Client: A phenylalanine on a helix marks this site on the Flavobacteriaceae phosphohistidine phosphatase SixA. My binder is a nanobody, numbered sequentially.

Target: MKTNKTIQFFRHAKSSWKHNLPDHDRPLKQRGINDIKLMSNYLKTNFLIPDLILSSTANRAKTTAQLFIGNLQLTEVSFCLKKELYDFSGESVLNQIKNCDNSVNVLAIFGHNFAITELSNILGDKYIENVTTSGFVQIEFEQNCWQKVKNGKTQKIVFPKLLK

Starting nanobody: EVQLVESGGGQVETGGSLRLSCQASGSISSFKTVAWFRQRPGKEREFVATIRIPGDHTTYGSSVKGRFTISRDNAKSTVYLQMNSLKPEDTAVYYCYALKGLEFSWGQGTQVTVSS

Predicted structure:
């Protein structure tokens, strides 16, 4: 029985600049796709199933989320795209977290740096210099209300390079 | 509420240097992070550099690493961005950003224009 709130931060995978597209629309590189598979294989043995998955609307974040959802067999979990998560500073991302419905206990967010690294540091209790592309951070809070989450315990920090 | 005021923007030729300043209304030793962001014409706001407090851990965006340096002066309540080897693609409005606790603050921005 879980009453605590848990956030799962995912940084989007490595993306390409080669296609002369707006930043929002840049696709993943093959290395990014390979890293998602590597991360998924590691995570699936101990992965806490989220109640809700939110992603930035940016193509690289959306595609990263869709691949993780497929690889981790999360297709029954509610998945929503949020323009507000196309946020590099963390301010809008934090607002989305605090406004999350309290019936959600495990929230997964696919987003961007600097936001993912900064929020991991101010919400959790372990210092992270940089959350790499395809990186994963899980933080558990003692609060049972998203509006009040603070001083969380960082439970997992997993980057693709640690698995190679 | 923390107020942030940027200065030091202007026009400079390719290869030149500028130093931006961000002066805070309170002590910067109480912040968790101070950072610079920029918005290039027609683009979204993007990360440039950050300094985490305490410990002065710095991180840079890939397009500016090796050319830009972030630093602070507590006595003046100021964070600096030293920008060297400037390129036309560095033309942008530069914004100071600070995080105190869970509260975010932005400056109004300062224009940097790099002519070819």
């Amino acid at each position: 029985m879980k009453t605590n709130k848990t956030i799962q931060f995912f940084r989007h995978a490595k993306s390409s600049w080669k296609h002369n597209l707006p930043d929002h629309d840049r696709p993943l590189k093959q290395r990014g796709i390979n890293d998602i598979k590597l991360m998924s294989n590691y995570l699936k043995t101990n992965f806490l199933i989220p109640d809700l998955i939110l992603s930035s609307t940016a193509n690289r974040a959306k595609t990263t989320a869709q691949l993780f959802i497929g690889n981790l067999q999360l297709t029954e979990v509610s998945f929503c795209l949020k323009k507000e998560l196309y946020d590099f500073s963390g301010e809008s991302v934090l607002n989305q977290i605090k406004n999350c419905d309290n019936s959600v206990n495990v929230l997964a967010i696919f987003g961007h740096n600097f936001a993912i690294t900064e929020l991991s540091n101010i919400l959790g209790d372990k210092y992270i210099e940089n959350v790499t592309t395809s990186g994963f951070v899980q933080i558990e809070f003692e609060q049972n209300c998203w509006q009040k989450v603070k001083n969380g315990k960082t439970q997992k920090i997993v980057f693709p390079k640690l698995l190679k | 509420e923390v107020q942030l005021v940027e200065s030091g923007g202007g026009q400079v030729e390719t290869g030149g240097s500028l130093r931006l300043s961000c002066q805070a209304s309170g002590s910067i030793s109480s912040f968790k992070t101070v950072a610079w962001f920029r918005q290039r014409p027609g683009k979204e706001r993007e990360f440039v550099a950050t300094i985490r407090i305490p410990g002065d851990h710095t991180t840079y965006g890939s397009s500016v690493k090796g050319r830009f340096t972030i630093s602070r002066d507590n006595a003046k309540s100021t964070v600096y961005l030293q920008m060297n080897s400037l390129k036309p693609e560095d033309t942008a409005v530069y914004y100071c950003y600070a995080l105190k606790g869970l509260e975010f603050s932005w400056g109004q921005g300062t224009q940097v224009t790099v002519s070819s």

Consultant: That is the target's Phe114, touched by binder Thr33, Phe37, Phe47, Thr50 and Tyr97. All structures and outcomes here are model predictions, so experiments could disagree.

Client: How does Leu99Tyr, in CDR3, alter recognition of the target?

Consultant: Predicted recognition worsens. Tyrosine keeps leucine's contacts with target Glu118 and Ile122 and adds a hydrogen bond to Glu118. But binder Leu102 loses target Ile122, suggesting the ring crowds its neighbours.

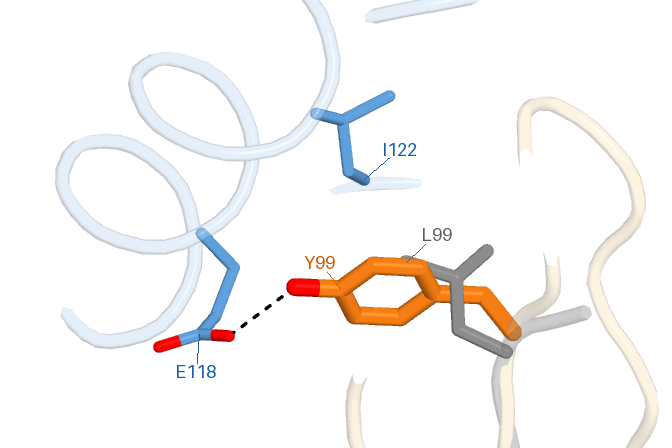
Leu99Tyr beside target Glu118 and Ile122, with the old side chain gray, the new one orange and the target blue. Only one of the repeated predictions is pictured each time, with dashes for its possible hydrogen bonds; the discussion ignores those that don't recur across predictions.

Client: With Gly101Asp in CDR3, is binding tightened or loosened?

Consultant: Seemingly neither, in the model. Glycine only grazes target Ile122 and aspartate makes no lasting contact. The starting design remains the current lead.

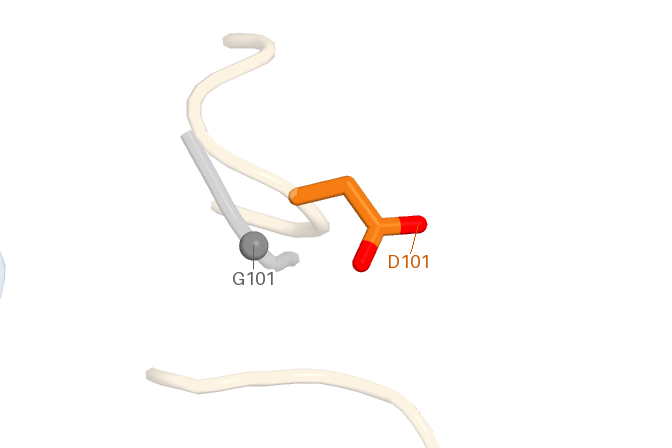
Gly101Asp, with no target residue close enough to draw.

Client: If we introduce Pro54Asp + Gly55Gln + Leu99Val, should the binder improve?

Consultant: Yes, improvement is expected, and this becomes the current lead. In CDR2, position 54 stays off the target, Gln55 gains target Tyr127, and His57 shifts from Tyr127 to Glu129. The smaller Val99 gives up target Glu118 but keeps Ile122, which binder Phe104 now also reaches. No single change can take the credit.

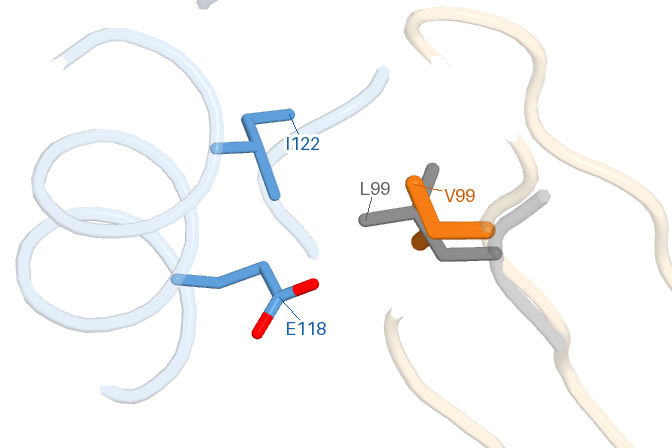
Leu99Val beside target Glu118 and Ile122.

Client: Does Glu103Val in CDR3 sacrifice binding strength?

Consultant: No, predicted strength is preserved. Neither side chain holds the target, so the charge seems unimportant. We keep glutamate.

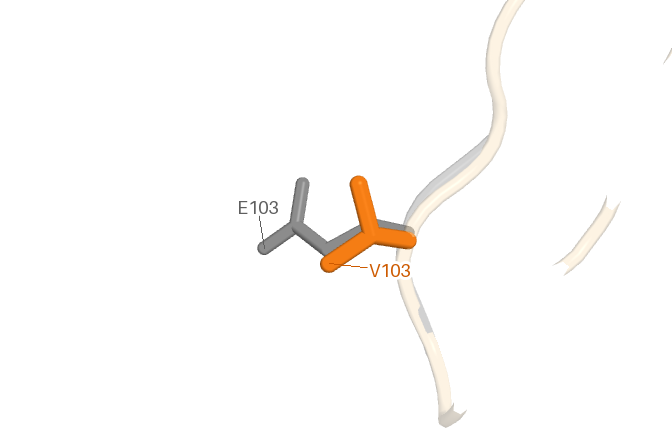
Glu103Val, with no target residue within drawing range.

Client: Suppose Leu102Val is present in CDR3. Is this a poorer binder?

Consultant: Yes, a far poorer one is predicted. Both residues touch target Ile122, so the contacts alone don't explain it. The shorter valine may fill this hydrophobic spot less well.

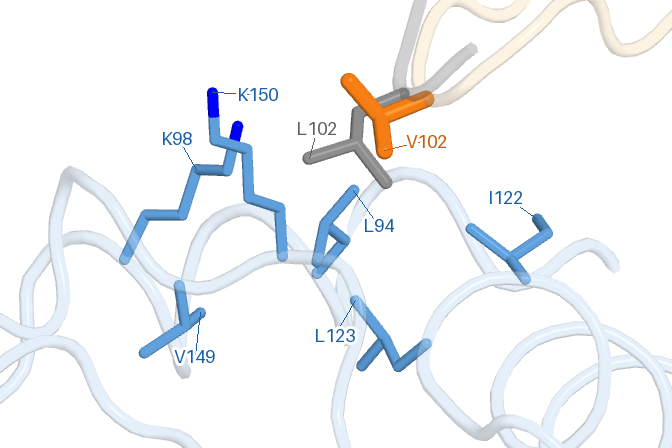
Leu102Val among target Leu94, Ile122, Leu123 and Lys150.

Client: Is binding diminished by Gly101Asp on the current lead?

Consultant: No, predicted binding is enhanced, and we keep the change. Aspartate again gives up glycine's faint touch on target Ile122, and binder Phe104 leaves that residue too, but binder Leu102 gains target Leu123 and Lys150. Replacing flexible glycine may reposition the loop, a benefit that apparently depends on the earlier changes.

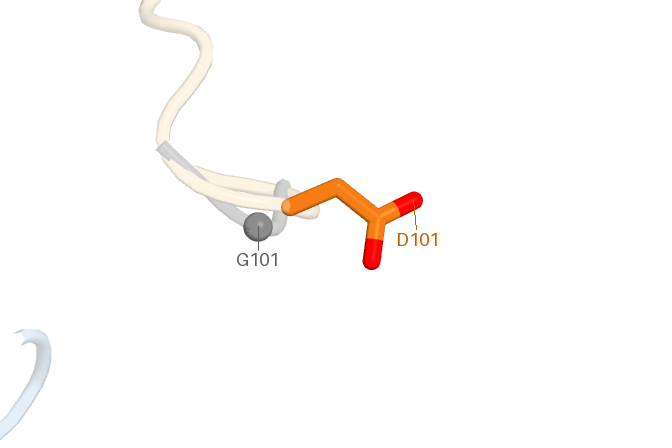
Gly101Asp on the current lead, with no target residue near enough to show.

Client: How does Thr33Ile + Arg52Val + Phe104Arg alter recognition?

Consultant: Predicted recognition worsens sharply, and the model finds no reliable binding arrangement. Thr33 in CDR1 and Arg52 in CDR2 give target Glu118 a hydrogen bond and a salt bridge, which hydrophobic replacements cannot supply. Phe104 in CDR3 covers target Gly90, Glu91 and Leu94. Any of these losses could be responsible.

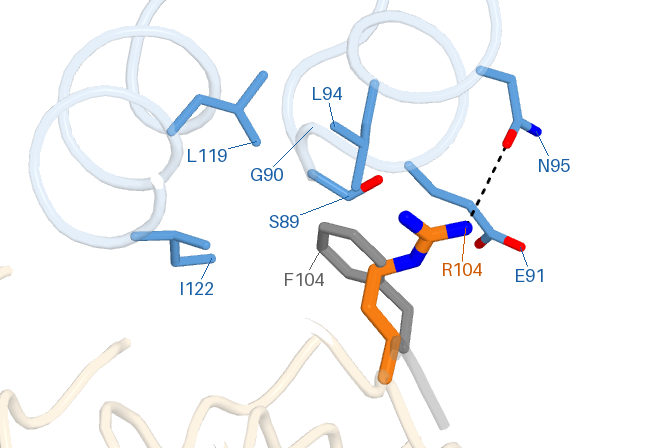
Phe104Arg near target Gly90, Glu91 and Leu94.

Client: With His57Phe + Tyr97Trp + Leu102Tyr, is binding tightened or loosened?

Consultant: Loosened, by the look of the prediction. Phe57 loses histidine's hydrogen bond to target Tyr127. Trp97 in CDR3 loses tyrosine's bond to the target Ser89 backbone, though it reaches Glu118. Tyr102 adds hydrogen bonds to target Asn151, yet the combination still falls short.

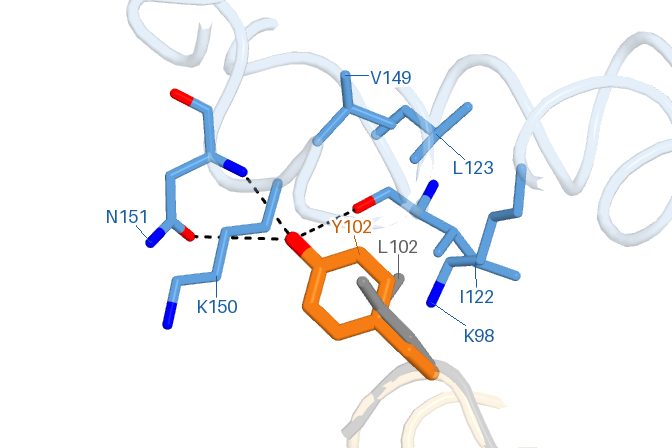
Leu102Tyr among target Ile122, Leu123, Lys150 and Asn151.

Client: If we introduce Val34Met in CDR1, should we expect improvement?

Consultant: No, expect no meaningful change. Neither hydrophobic residue engages the target, and valine stays.

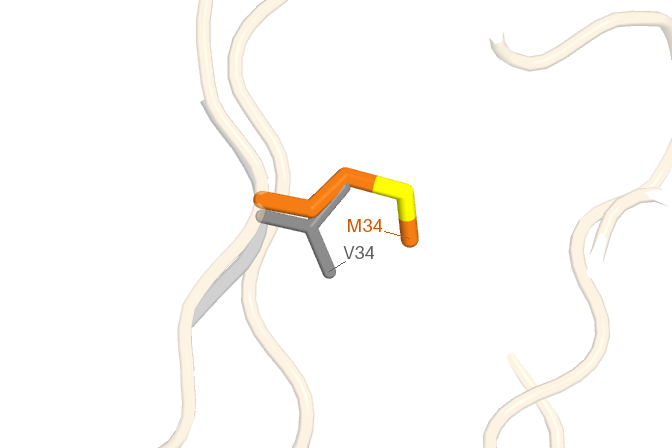
Val34Met, with no target residue close enough to draw.

Client: Does Phe31Ile, also in CDR1, sacrifice binding strength?

Consultant: Yes, predicted strength drops. Neither residue makes a stable target contact, so the interface offers no explanation. The ring might support the loop's shape.

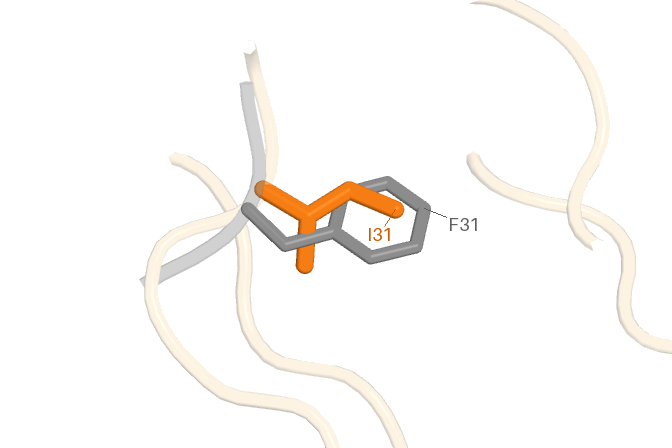
Phe31Ile, with no target residue within drawing range.

Client: Suppose Val99Tyr is present. Does the binder become poorer?

Consultant: Yes, much poorer in the model. Tyrosine keeps target Ile122 and adds Leu94, but binder Arg52 loses its salt bridge to Glu118, Gln55 leaves Tyr127, and His57 loses its hydrogen bond there. As before, a ring at 99 appears to disturb other contacts.

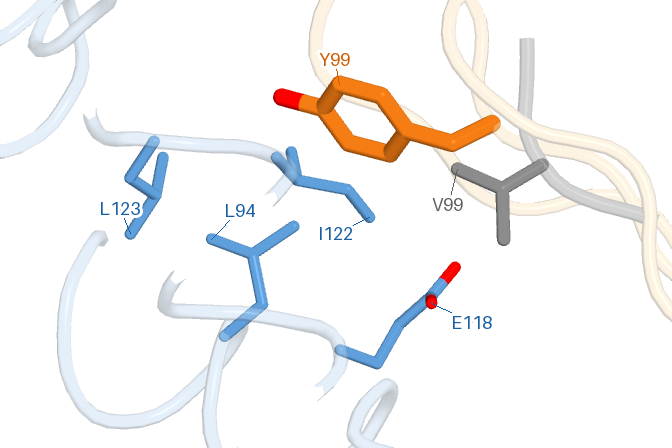
Val99Tyr near target Leu94, Glu118 and Ile122.

Client: Is binding diminished in the Asp56Asn variant, in CDR2?

Consultant: No, predicted binding is essentially undiminished. Neither residue settles against the target, so removing the charge seems immaterial. Aspartate stays.

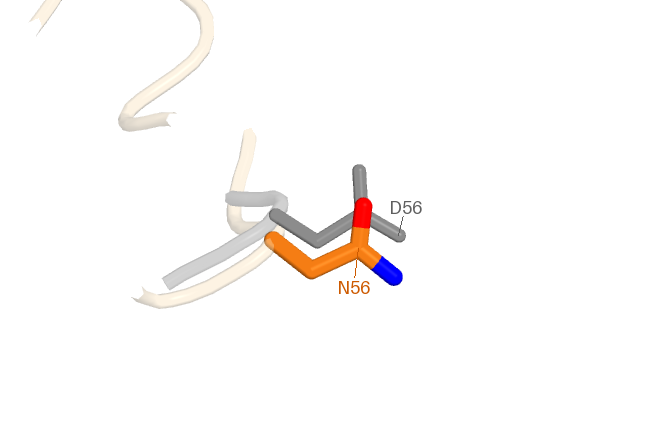
Asp56Asn, with no target residue near enough to show.

Client: How does Leu102Phe alter recognition?

Consultant: Predicted recognition worsens. Phenylalanine keeps target Ile122 and Lys150 but loses Leu123. With valine also faring badly, this spot seems to need leucine's length and shape as well as its hydrophobicity.

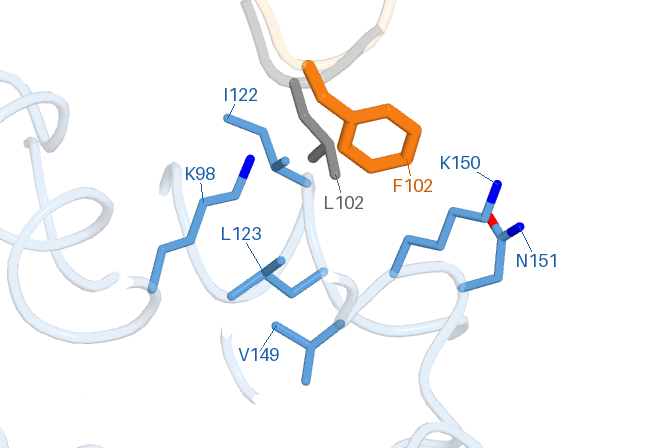
Leu102Phe beside target Ile122, Leu123 and Lys150.

Client: With Thr33Asp + Arg52Gln + Leu102Gln, is binding tightened or loosened?

Consultant: Greatly loosened, the model suggests, with no dependable placement on the target. Asp33 would put a negative charge by target Glu118, Gln52 cannot form the salt bridge, and Gln102 brings a polar group to target Ile122 and Leu123. This trial cannot separate those effects.

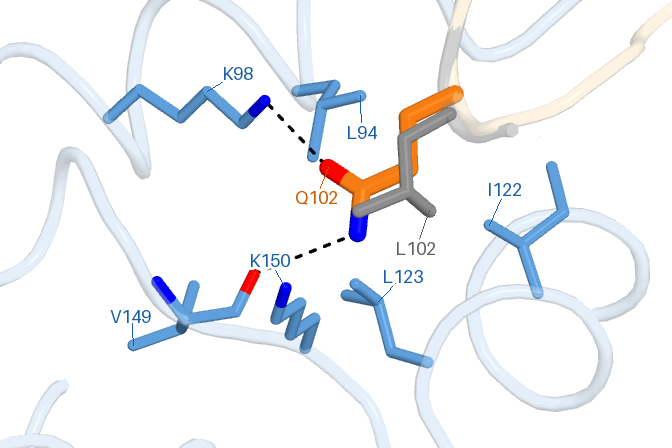
Leu102Gln among target Ile122, Leu123 and Lys150.

Client: If we introduce Tyr97His, should the binder improve?

Consultant: No, expect a steep decline. Tyrosine rests on target Phe114 and Ser89 and hydrogen-bonds to the Ser89 backbone. Histidine merely brushes target Glu118, and binder Arg52 loses its salt bridge. Histidine is probably too short to reach that backbone, and tryptophan also missed the bond, so the hydroxyl's placement seems important.

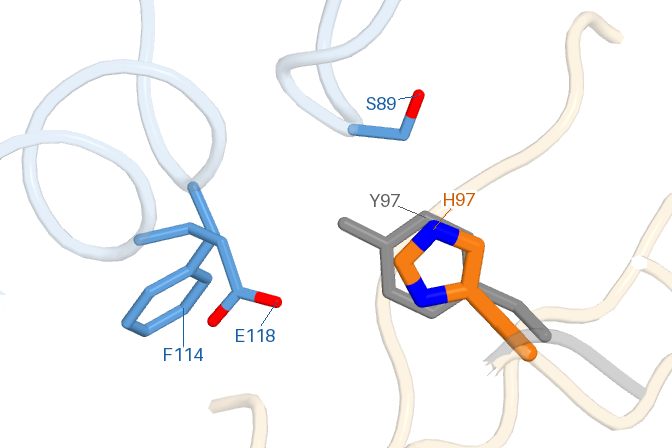
Tyr97His near target Ser89, Phe114 and Glu118.

Client: Does Thr50Gly in CDR2 sacrifice binding strength?

Consultant: No, predicted strength improves, making this the current lead. Threonine's contact with target Phe114 disappears, as do binder His57's hydrogen bond to Tyr127 and binder Leu102's contact with Leu123. Those losses don't explain a gain. Perhaps removing the side chain gives the target's ring more room.

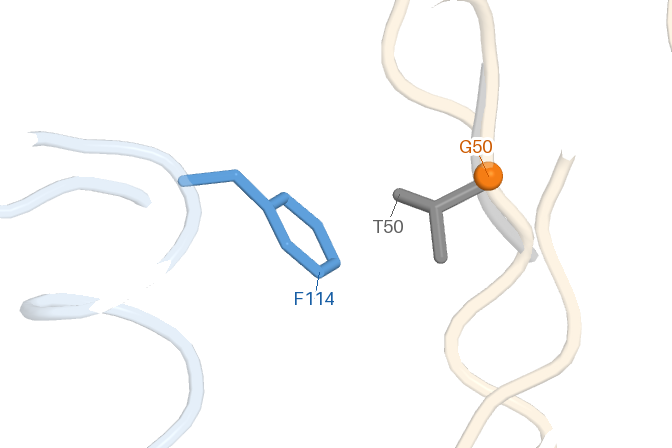
Thr50Gly beside target Phe114.

Client: Suppose His57Lys is present in CDR2. Is the binder poorer?

Consultant: No, it is predicted to be about as good. Histidine lies against target Glu129, whereas lysine only skims Tyr127 and forms no salt bridge despite its charge. Histidine stays.

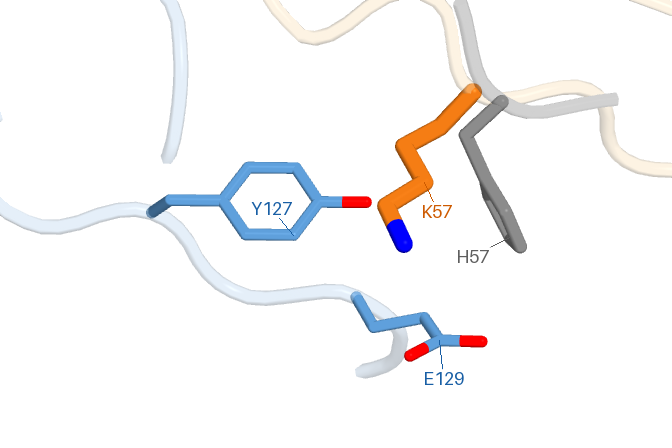
His57Lys near target Tyr127 and Glu129.

Client: Which design is best overall?

Consultant: The one carrying Thr50Gly + Pro54Asp + Gly55Gln + Leu99Val + Gly101Asp. It is predicted to bind far better than the start, with a confidently modelled interface.

Its sequence: EVQLVESGGGQVETGGSLRLSCQASGSISSFKTVAWFRQRPGKEREFVAGIRIDQDHTTYGSSVKGRFTISRDNAKSTVYLQMNSLKPEDTAVYYCYAVKDLEFSWGQGTQVTVSS

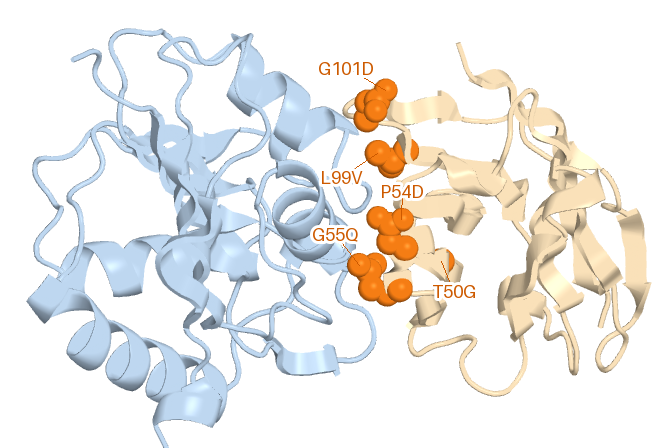
The whole final complex, target pale blue and binder pale orange, with side chains that differ from the start as orange spheres.

Client: What does this target want from a binder?

Consultant: The predictions favor aromatics around target Phe114, namely binder Phe37, Phe47 and Tyr97, with glycine at 50. Tyr97 also bonds to the target's Ser89 backbone, while binder Phe104 and Trp106 cover the stretch from Ser89 to Leu94. Target Glu118 appears to want a hydrogen-bond donor and a positive charge, supplied by Thr33 and Arg52, although neither is changed alone in any trial.

Target Ile122 suits aliphatic partners: a compact one at binder position 99 and leucine at 102. Aspartate at 101 helps in the improved background, apparently indirectly, and binder Gln55 rests on target Tyr127. Binder positions 34, 56, 57 and 103 tolerate the single changes tried.

The predictions argue against tyrosine at 99, valine or phenylalanine at 102, histidine at 97, isoleucine at 31, and combinations that strip Glu118 of its partners.